# Mutational analysis of an antibody Fv against ATP synthase subunit alpha

The target was F0F1 ATP synthase subunit alpha from Gammaproteobacteria.

Target sequence, possibly a single domain: MTELLKQKQYAPMSVAQQGLVLFAAERGYLEDVELAKIGSFEAALLAYVDRDHAPLMQEINQTGGYNDEIEGKLKAILDSFKATQSW

Starting Fv, with heavy and light chains each numbered sequentially: VH: QVQLVQSGAEVKKPGASVKVSCKASGYDVDYYFLNWMRQAPGQGLEWMGWIFFRFGAAKYADKFQGRVTFTLDTSISTAYMELSRLRSDDTAVYYCARSDYKRRTFEYWGQGTLVTVSS VL: DVVMTQSPLSLPVTLGQPASISCRSSQSVVSSNGNNKLHWYLQKPGQSPQLLIYKASNRASGVPDRFSGSGSGTDFTLKISRVEAEDVGVYYCMQSLRTPRTFGQGTKLEIK

Backbone model:
């Protein structure tokens, strides 16, 4: 447990990156991810969205918030990430 | 061993604020939510919200929005719940409980803190 | 808010007999990947709540196998096959799918 979570050096994460991680946790996307792999899942997810969904991430960073439309897009992104990427 | 230890009982007057602490030990707090619940005498449990240690991000149940604030002191692995503009129906036992990224269940609970609001 | 309704609210039981508690949610508590986000807690007299069953049917660590959970969607049941004196307390269902997290009203189990 402590080995997996020992690094408090993810900072600074952007508002959008923090929000995405919390959205994934809140909406159950981590339920089937082993505890040992949560760090690599997070890193792969953030790389994926920064590569393929940068405009959305920039929009969230600029507005500082989420609405129903943005949450729908995040759901689609997480569904696609889990279906197509490895971690 | 995971432990959540809360501050002691409080007696407050209506209109005051109360700040309850919850000290976490026995685990790395960064990938866990700390939730707050309350239970009025003879009543059921009510979820108030959570704080996520790693980001300091909090979510509040709408009922408490504007009156409750969750904060952290990460140097001592301690969370705080402050409830303002107290009224007599805020009399309750307040609990902290840990949930993780995955299950969103409350497996470890603090011992509870009785807050009594009376004139 | 998802309203959780428990039945019965008071449950006197003879030692050694079975007990059954119903929990119904006002909306489905099934996640998009098929998991029932419905959990059961026991609060023994003078104690903090303790997790009994998570995701409708999984026993938490250290919970005796006389406790079982079942159901899906909106209708859930907690069963105790043979009630023991240590089972006295208030049982709560709780859903974790939606914010706010919501609990049932509680079912007080007593030995008669």
């Amino acid at each position: 447990m402590t080995e997996l979570l020992k690094q408090k050096q993810y900072a600074p994460m952007s508002v959008a990156q923090q929000g995405l991680v919390l959205f994934a946790a809140e909406r159950g996307y981590l339920e089937d991810v082993e505890l040992a792999k949560i760090g690599s899942f997070e890193a792969a997810l953030l790389a994926y969205v920064d590569r393929d969904h940068a405009p959305l991430m920039q929009e969230i960073n600029q507005t500082g918030g989420y609405n129903d439309e943005i949450e729908g897009k995040l759901k689609a992104i997480l569904d696609s990430f889990k279906a197509t990427q490895s971690w | 061993q995971v432990q959540l230890v809360q501050s002691g009982a409080e007696v407050k007057k209506p209109g005051a604020s109360v700040k309850v602490s919850c000290k976490a030990s026995g685990y790395d707090v960064d990938y866990y939510f700390l939730n707050w619940m309350r239970q009025a005498p003879g009543q059921g449990l009510e979820w108030m919200g959570w704080i996520f240690f790693r980001f300091g991000a909090a979510k509040y149940a709408d009922k408490f929005q504007g009156r409750v604030t969750f904060t952290l002191d990460t140097s001592i692995s301690t969370a705080y719940m402050e409830l303002s503009r107290l009224r007599s129906d805020d009399t309750a036992v307040y609990y902290c409980a840990r949930s993780d990224y995955k299950r969103r269940t409350f497996e470890y609970w603090g011992q509870g803190t009785l807050v009594t609001v009376s004139s | 808010d998802v309203v959780m309704t428990q039945s019965p609210l008071s449950l006197p039981v003879t030692l050694g007999q079975p007990a059954s508690i119903s929990c119904r949610s006002s909306q489905s508590v099934v996640s998009s990947n098929g998991n029932n986000k419905l959990h059961w807690y026991l609060q023994k007299p003078g104690q903090s709540p303790q997790l009994l069953i998570y995701k409708a049917s999984n026993r938490a660590s250290g919970v005796p196998d006389r406790f079982s959970g079942s159901g899906s969607g909106t209708d859930f049941t907690l069963k105790i096959s043979r009630v023991e004196a240590e089972d006295v307390g208030v049982y709560y269902c709780m859903q974790s799918l939606r914010t706010p997290r919501t609990f049932g009203q509680g079912t007080k189990l007593e030995i008669k």

All structures and binding outcomes below were predicted computationally, and none was measured.

## 1. Heavy K102R / light N33L

Heavy Lys102 in CDR-H3 lay against target Glu31 and Leu35 and hydrogen-bonded to the Val33 backbone, while light Asn33 in CDR-L1 grazed target Gly28 and Glu31. The double mutant ranked higher and became the parent sequence.

Light Leu33 rested on target Glu31 and Asp32, and light Ser31 gained a hydrogen bond to Glu31. Heavy Arg102 made only glancing contacts, and heavy Arg104 eased off target Glu26. A closer CDR-L1 fit may explain the gain, although neither mutation was tested alone.

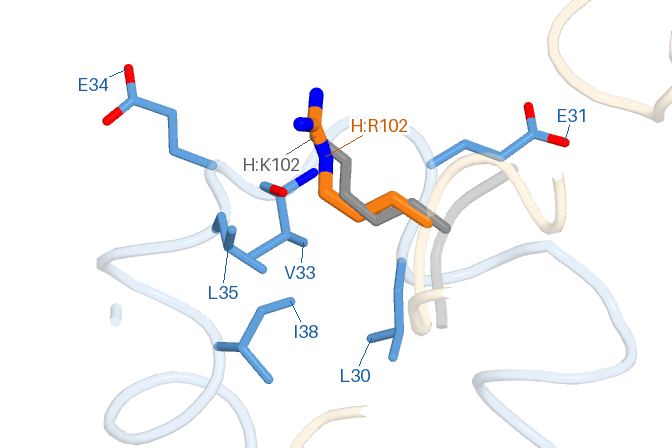
Heavy K102R, with the old side chain in gray, the new in orange, and target residues including Glu31, Val33 and Leu35 in blue. In every panel, a dashed line is a polar contact in that particular model; the discussion ignores those that don't recur across predictions.

## 2. Heavy R54L

Leucine replaced heavy Arg54 in CDR-H2, which formed a salt bridge with target Glu42. Predicted affinity fell sharply, and no reliable binding mode emerged. Leucine cannot pair with a carboxylate, suggesting that the charge pair helped anchor the loop.

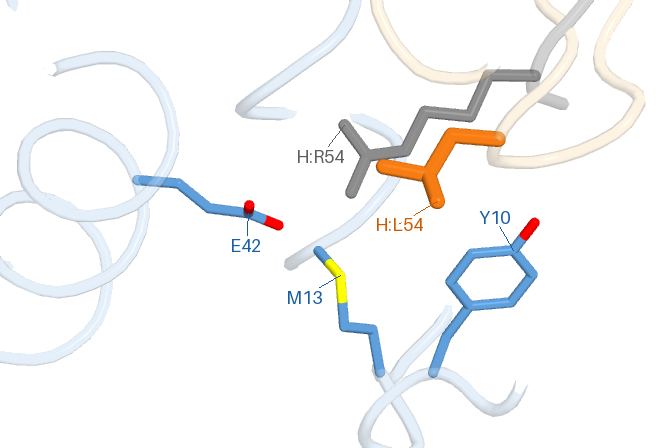
Heavy R54L beside target Tyr10, Met13 and Glu42.

## 3. Heavy W50S/R102Y

Heavy Trp50 in CDR-H2 leaned on target Glu26 and hydrogen-bonded to it, while heavy Arg102 skimmed the target between Leu30 and Leu35. The variant ranked lower than the parent sequence.

The binder shifted, with heavy Tyr102 against target Leu30 and Leu35, but heavy Ser50 found no stable partner and heavy Phe33 left target Ala25. Light Arg98 also approached target Arg27. Both the missing indole and charge repulsion may have contributed.

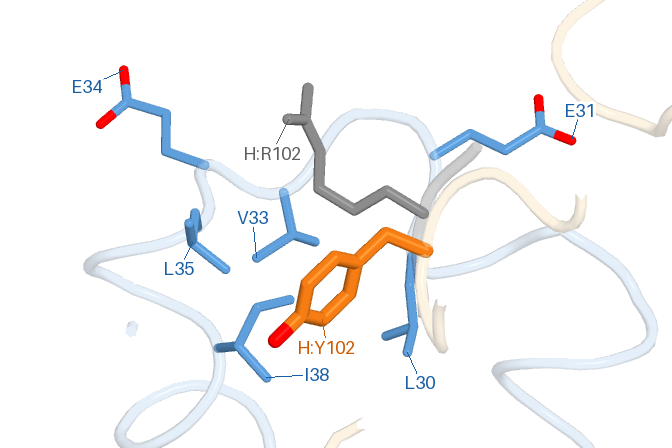
Heavy R102Y near target Leu30, Leu35 and Ile38.

## 4. Heavy F55L/R102L / light K37Y

Heavy Phe55 in CDR-H2 covered target Met13, Gln18, Val21 and Leu22. Heavy Arg102 lay loosely near target Leu35, and light Lys37 in CDR-L1 formed a salt bridge with target Glu31. Changing all three brought a large fall in predicted affinity. The complex could not be modelled with confidence, so the loss could not be traced to any one mutation.

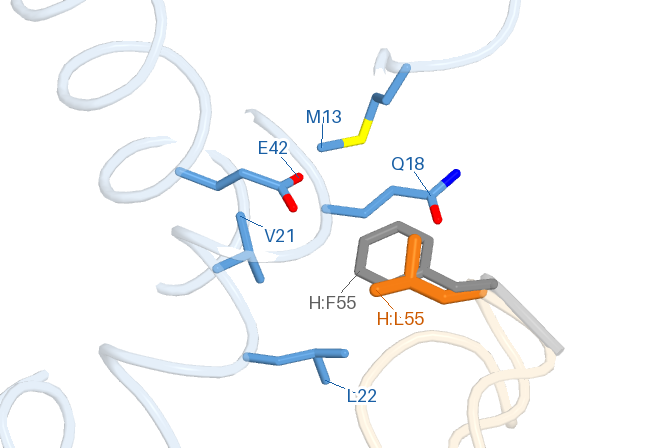
Heavy F55L, overlaid on the parent pose, with target Met13, Gln18, Val21 and Leu22.

## 5. Heavy F55R

This round changed only heavy Phe55, placing arginine at the patch around target Met13 and Val21. The mutant ranked far lower and had no dependable pose. That largely nonpolar surface probably suited a phenyl ring much better than a charged group, which is costly to bury.

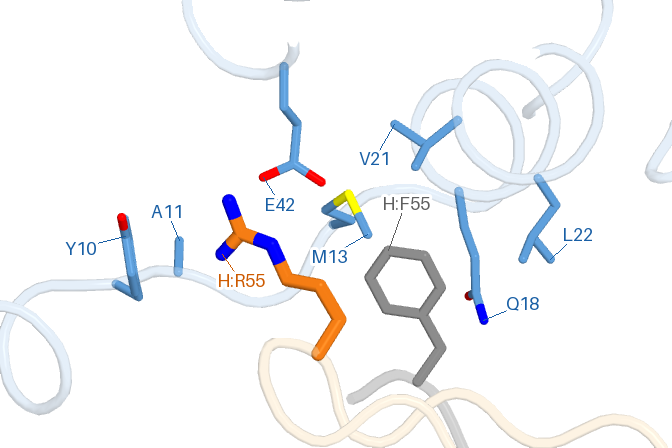
Heavy F55R among target Met13, Gln18, Val21 and Leu22.

## 6. Heavy R104S / light K37T

Heavy Arg104 in CDR-H3 brushed target Ala25 and Glu26, and light Lys37 paired with target Glu31. Predicted affinity was essentially unchanged, and the parent sequence was retained.

Both new side chains touched the target only lightly. However, heavy Lys59 formed a salt bridge with target Glu26, and heavy Arg102 settled onto target Leu30 and Leu35, perhaps offsetting the lost charge pair.

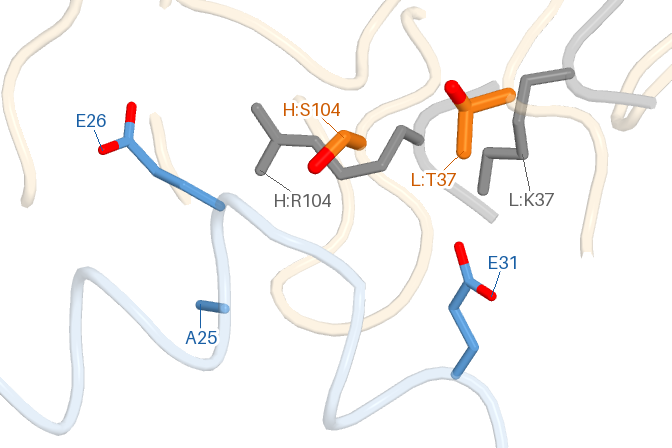
Heavy R104S and light K37T with target Ala25, Glu26 and Glu31.

## 7. Heavy F33Y/W50Y/F55Y

Three heavy-chain aromatics became tyrosine: Phe33 in CDR-H1, which sat on target Leu22 and Ala25; Trp50, which engaged target Glu26; and Phe55, which covered the target's Met13 patch. This combination ranked lower.

In an altered pose, heavy Tyr50 still hydrogen-bonded to target Glu26, and heavy Tyr55 kept the patch while adding a bond to target Glu42. Heavy Arg104 bonded to the target Ala25 backbone, but heavy Tyr33 merely grazed Ala25. The extra hydrogen bonds may not have repaid the lost nonpolar packing.

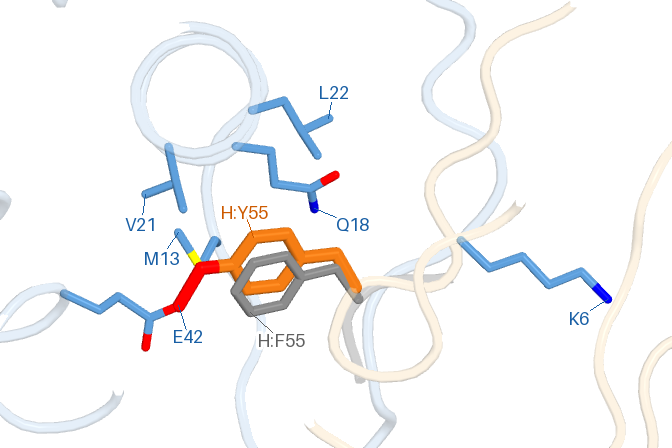
Heavy F55Y near target Met13, Leu22 and Glu42, with the parent binder overlaid on the new pose.

## 8. Heavy F55M/R104K

Methionine replaced heavy Phe55 on the target's Met13 patch, and lysine replaced heavy Arg104 at the edge of target Ala25 and Glu26. Predicted affinity fell.

Heavy Met55 reached the same patch, and heavy Lys104 hydrogen-bonded to the backbone of target Ala25 and Glu26, although heavy Trp50 lost its packing against Glu26. The contacts did not clearly explain the result; a flexible methionine may have fitted less well than a rigid ring.

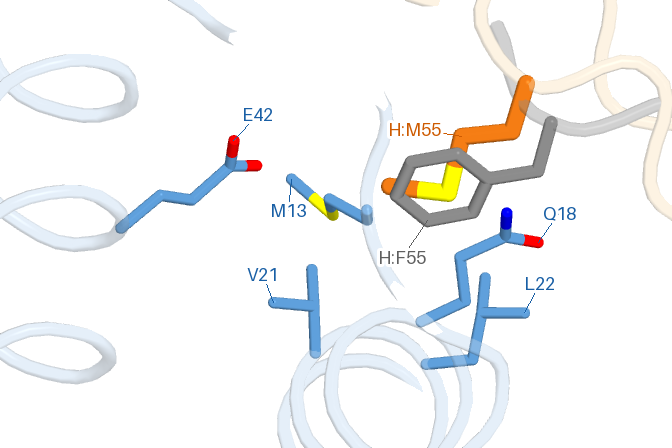
Heavy F55M with target Met13, Gln18, Val21 and Leu22.

## 9. Heavy F55N/A57M

Heavy Phe55, on the target's nonpolar patch, was mutated along with its CDR-H2 neighbor Ala57, which just reached target Leu22. The pair ranked far below the parent sequence and could not be placed reliably. A small polar asparagine was probably a poor match for the patch, though the added bulk at heavy position 57 could also have interfered.

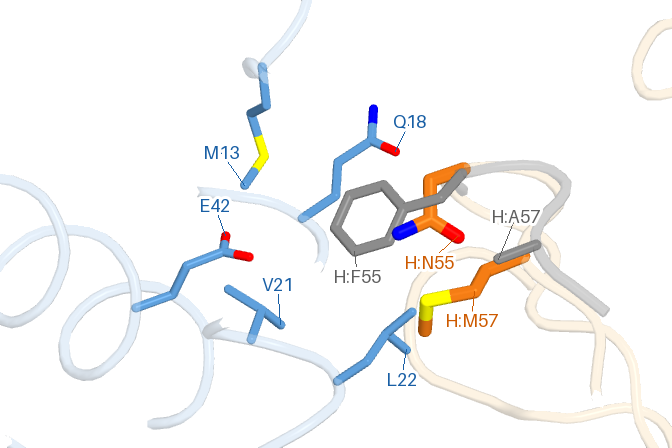
Heavy F55N/A57M, overlaid on the parent pose, near target Met13, Val21 and Leu22.

## 10. Heavy Y101M

Heavy Tyr101 in CDR-H3 rested against target Leu30 and Ile38. With methionine there, predicted affinity rose, and the mutation was carried forward.

Heavy Met101 contacted target Ala25 and Leu30, while heavy Arg102 now reached target Ile38. The slimmer side chain probably fitted this hydrophobic surface between helices better and left room for its neighbor.

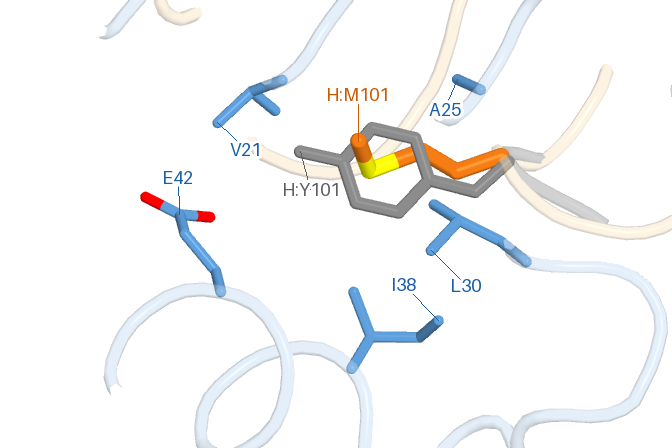
Heavy Y101M among target Ala25, Leu30 and Ile38.

## 11. Heavy R102L

In the new parent sequence, heavy Arg102 lay along target Leu30, Leu35 and Ile38 and hydrogen-bonded to the Val33 backbone. Leucine at this position ranked lower.

It contacted target Glu34, Leu35 and Ile38 but lost Leu30 and the backbone bond. The site appeared to favor arginine's combination of a long aliphatic stem and a hydrogen-bonding tip over hydrophobicity alone.

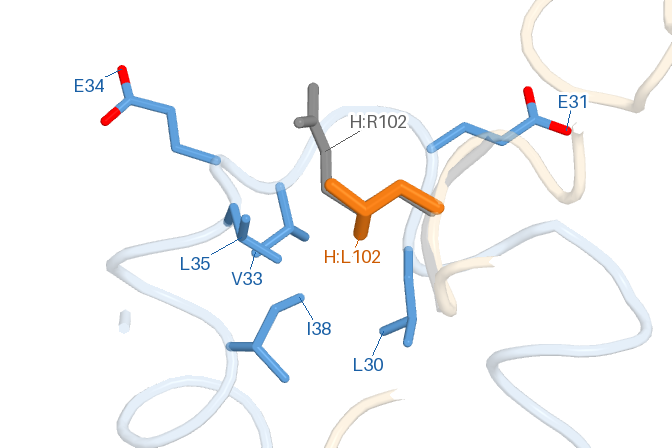
Heavy R102L beside target Leu30, Val33, Leu35 and Ile38.

## 12. Heavy F33S

Serine replaced heavy Phe33, whose ring sat on target Leu22 and Ala25. A steep fall in predicted affinity followed. Heavy Ser33 made no persistent contact, and heavy Trp50 also lost its packing against target Leu22. The ring thus seemed both to cover nonpolar target surface and to support a neighboring aromatic.

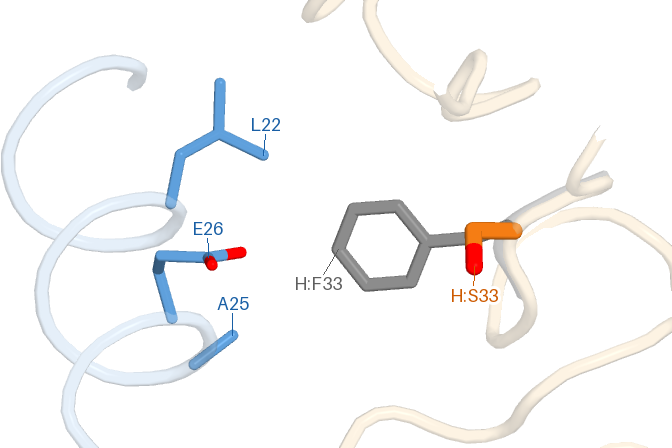
Heavy F33S with target Leu22, Ala25 and Glu26.

## 13. Heavy Y31F/R102E

Heavy Tyr31 in CDR-H1 leaned on target Ile38, while heavy Arg102 engaged target Leu30, Leu35, Ile38 and the Val33 backbone. The double mutant ranked far lower.

Heavy Phe31 had no stable contact, and heavy Glu102 lay only against target Glu31. A carboxylate was probably unwelcome beside this acidic stretch, although its effect was not separated from that of removing the tyrosine hydroxyl.

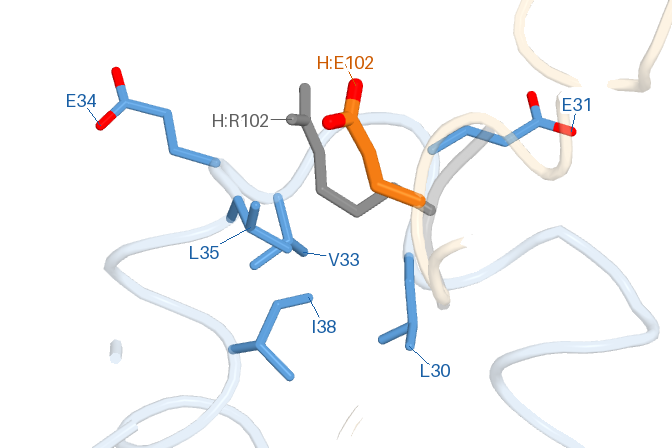
Heavy R102E near target Glu31, Val33, Glu34 and Leu35.

## 14. Heavy R54F/F55S

These mutations replaced heavy Arg54, the partner of target Glu42, and heavy Phe55, which covered the target's Met13 patch. Predicted affinity fell greatly, and the binding mode became uncertain. Removing both the charge pair and the ring at position 55 was the likely cause, consistent with rounds 2 and 5.

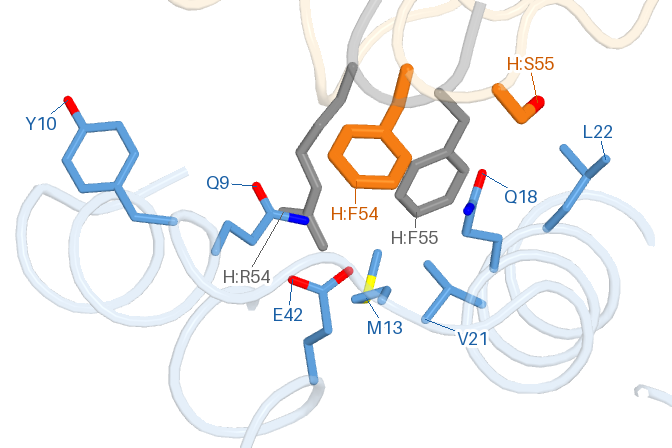
Heavy R54F/F55S with target Tyr10, Met13, Leu22 and Glu42.

## 15. Heavy Y32D/F55M

Heavy Tyr32 in CDR-H1 lightly touched target Leu35, and heavy Phe55 occupied the target's Met13 patch. Together, their replacements ranked far lower.

Heavy Met55 kept the patch contacts, but heavy Asp32 found no lasting partner, and the binder moved so that heavy Tyr31 met target Gly39. These contacts did not account for so large a loss. Aspartate may have disturbed the loop or been repelled by the acidic target surface.

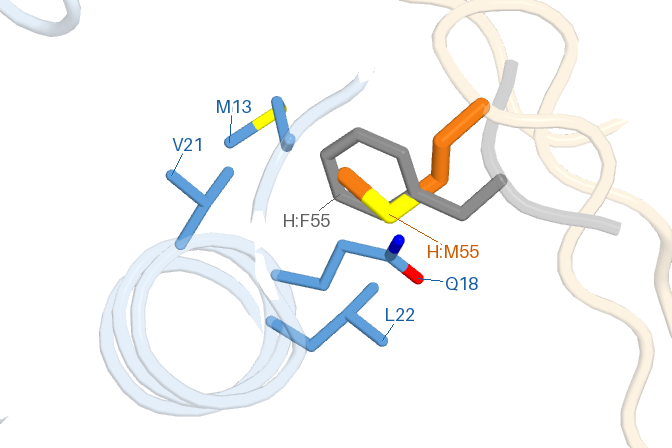
Heavy F55M beside target Met13, Gln18, Val21 and Leu22.

## 16. Light S31T/K37Y/R101S

Light Ser31 and Lys37 held target Glu31 through a hydrogen bond and a salt bridge, respectively, while light Arg101 in CDR-L3 paired with target Glu26. The triple mutant ranked lower.

Light Thr31 and Tyr37 both lay against target Glu31, with Thr31 keeping the hydrogen bond, whereas light Ser101 disengaged. As the pose changed, heavy Lys59 paired with target Glu26 and heavy Asp100 reached target Leu35. However, heavy Phe33 lost target Ala25, and heavy Trp50 lost target Leu22 and its bond to Glu26. Loosening these aromatics may have outweighed the gains.

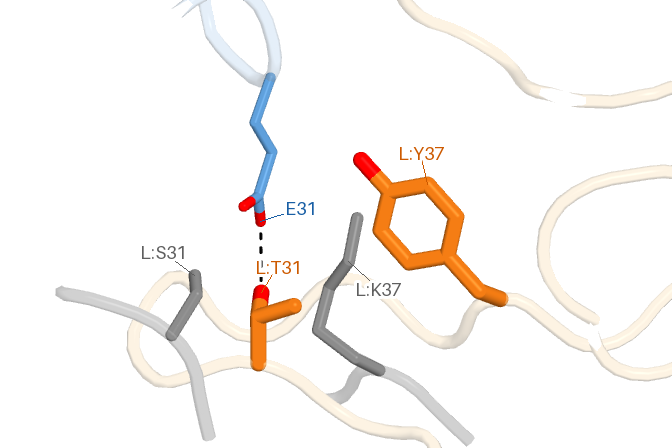
Light S31T/K37Y around target Glu31.

## 17. Heavy R104S / light S31T/K37Y

The same mutations of light Ser31 and Lys37, both partners of target Glu31, were combined with serine at heavy Arg104, which by then formed a salt bridge with target Glu26. Predicted affinity rose, and this variant became the parent sequence.

Light Thr31 and Tyr37 each packed against target Glu31 and hydrogen-bonded to it. A shift in pose brought heavy Tyr31, Asp100 and Met101 onto target Gly39, Leu35 and Ile38, respectively. Neither heavy Ser104 nor light Arg101 paired with target Glu26, so the broader packing and added hydrogen bond apparently outweighed the lost salt bridges. The contrast with round 16 suggested that the outcome depended on which arginine was removed alongside the CDR-L1 pair.

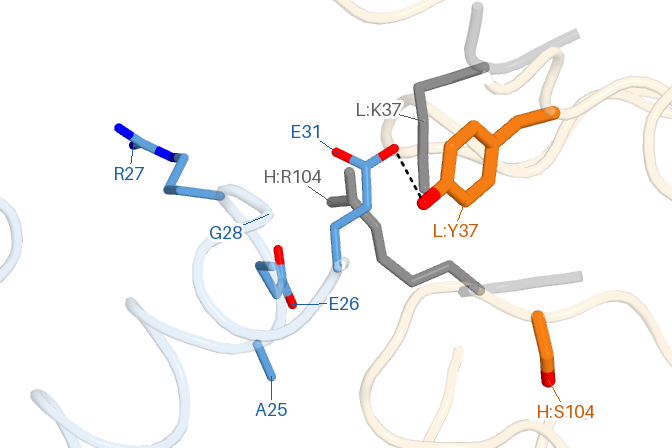
Light K37Y and heavy R104S with target Ala25, Glu26 and Glu31.

## 18. Heavy F52L/F55T/R102N

Heavy Phe52 in CDR-H2 rested on target Leu22, heavy Phe55 covered the adjoining patch, and heavy Arg102 engaged target Leu30, Val33, Leu35 and Ile38. The variant ranked far lower, with no trustworthy pose. Shortening all three side chains probably removed packing from both regions, but their separate contributions remained unknown.

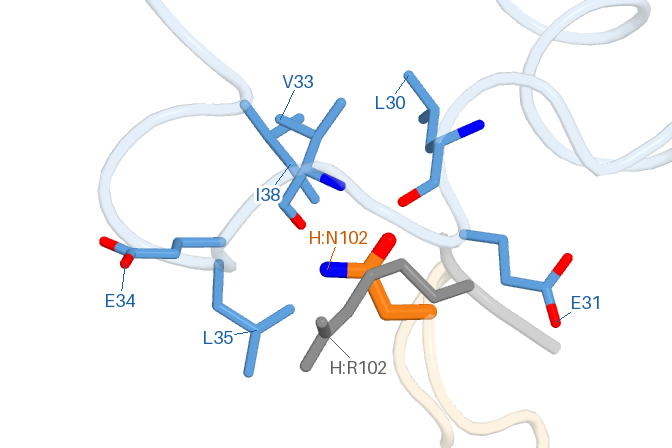
Heavy R102N, overlaid on the parent pose, near target Leu30, Val33, Leu35 and Ile38.

## Final design and target preferences

The best design came from round 17 and carried heavy Y101M/K102R/R104S and light S31T/N33L/K37Y. It ranked far higher than the starting Fv, and its interface was predicted with confidence.

Final sequence: VH: QVQLVQSGAEVKKPGASVKVSCKASGYDVDYYFLNWMRQAPGQGLEWMGWIFFRFGAAKYADKFQGRVTFTLDTSISTAYMELSRLRSDDTAVYYCARSDMRRSTFEYWGQGTLVTVSS VL: DVVMTQSPLSLPVTLGQPASISCRSSQSVVTSLGNNYLHWYLQKPGQSPQLLIYKASNRASGVPDRFSGSGSGTDFTLKISRVEAEDVGVYYCMQSLRTPRTFGQGTKLEIK

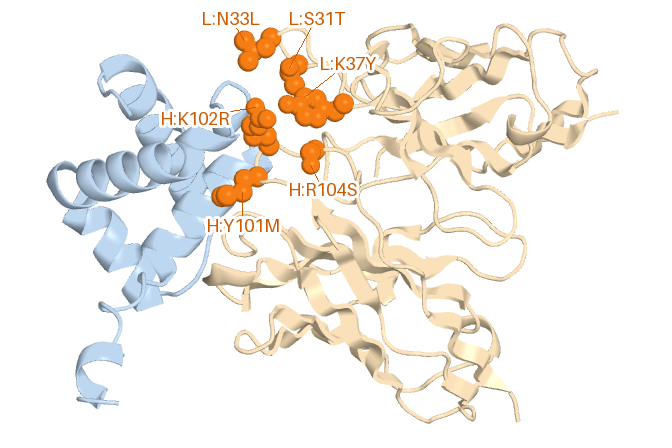
The final complex, with the target in pale blue, the binder in pale orange and side chains that differ from the start as orange spheres.

The predictions favored an aromatic core, with heavy Phe33, Phe52 and Phe55 around target Leu22 and heavy Trp50 against target Glu26, flanked by a salt bridge from heavy Arg54 to target Glu42. Single mutations supported the roles of heavy Phe33, Arg54 and Phe55 most directly. In CDR-H3, the hydrophobic surface of target Leu30, Leu35 and Ile38 was best matched by a flexible, nonpolar methionine at heavy 101 and an arginine at heavy 102 that also reached the target Val33 backbone. Around target Glu31, the preferred arrangement combined packing from light Leu33 with neutral hydrogen-bond donors at light Thr31, Asn35 and Tyr37, although the light-chain mutations were tested only in combination.

The predictions disfavored a small polar residue at heavy 33, loss of the positive charge at heavy 54, and every variant that replaced heavy Phe55. Variants with an acidic residue at heavy 32 or 102 also ranked far lower, though each carried a second mutation. Salt bridges to target Glu26 and Glu31 appeared replaceable, whereas every variant that removed the arginine facing Glu42 lost much of its predicted affinity.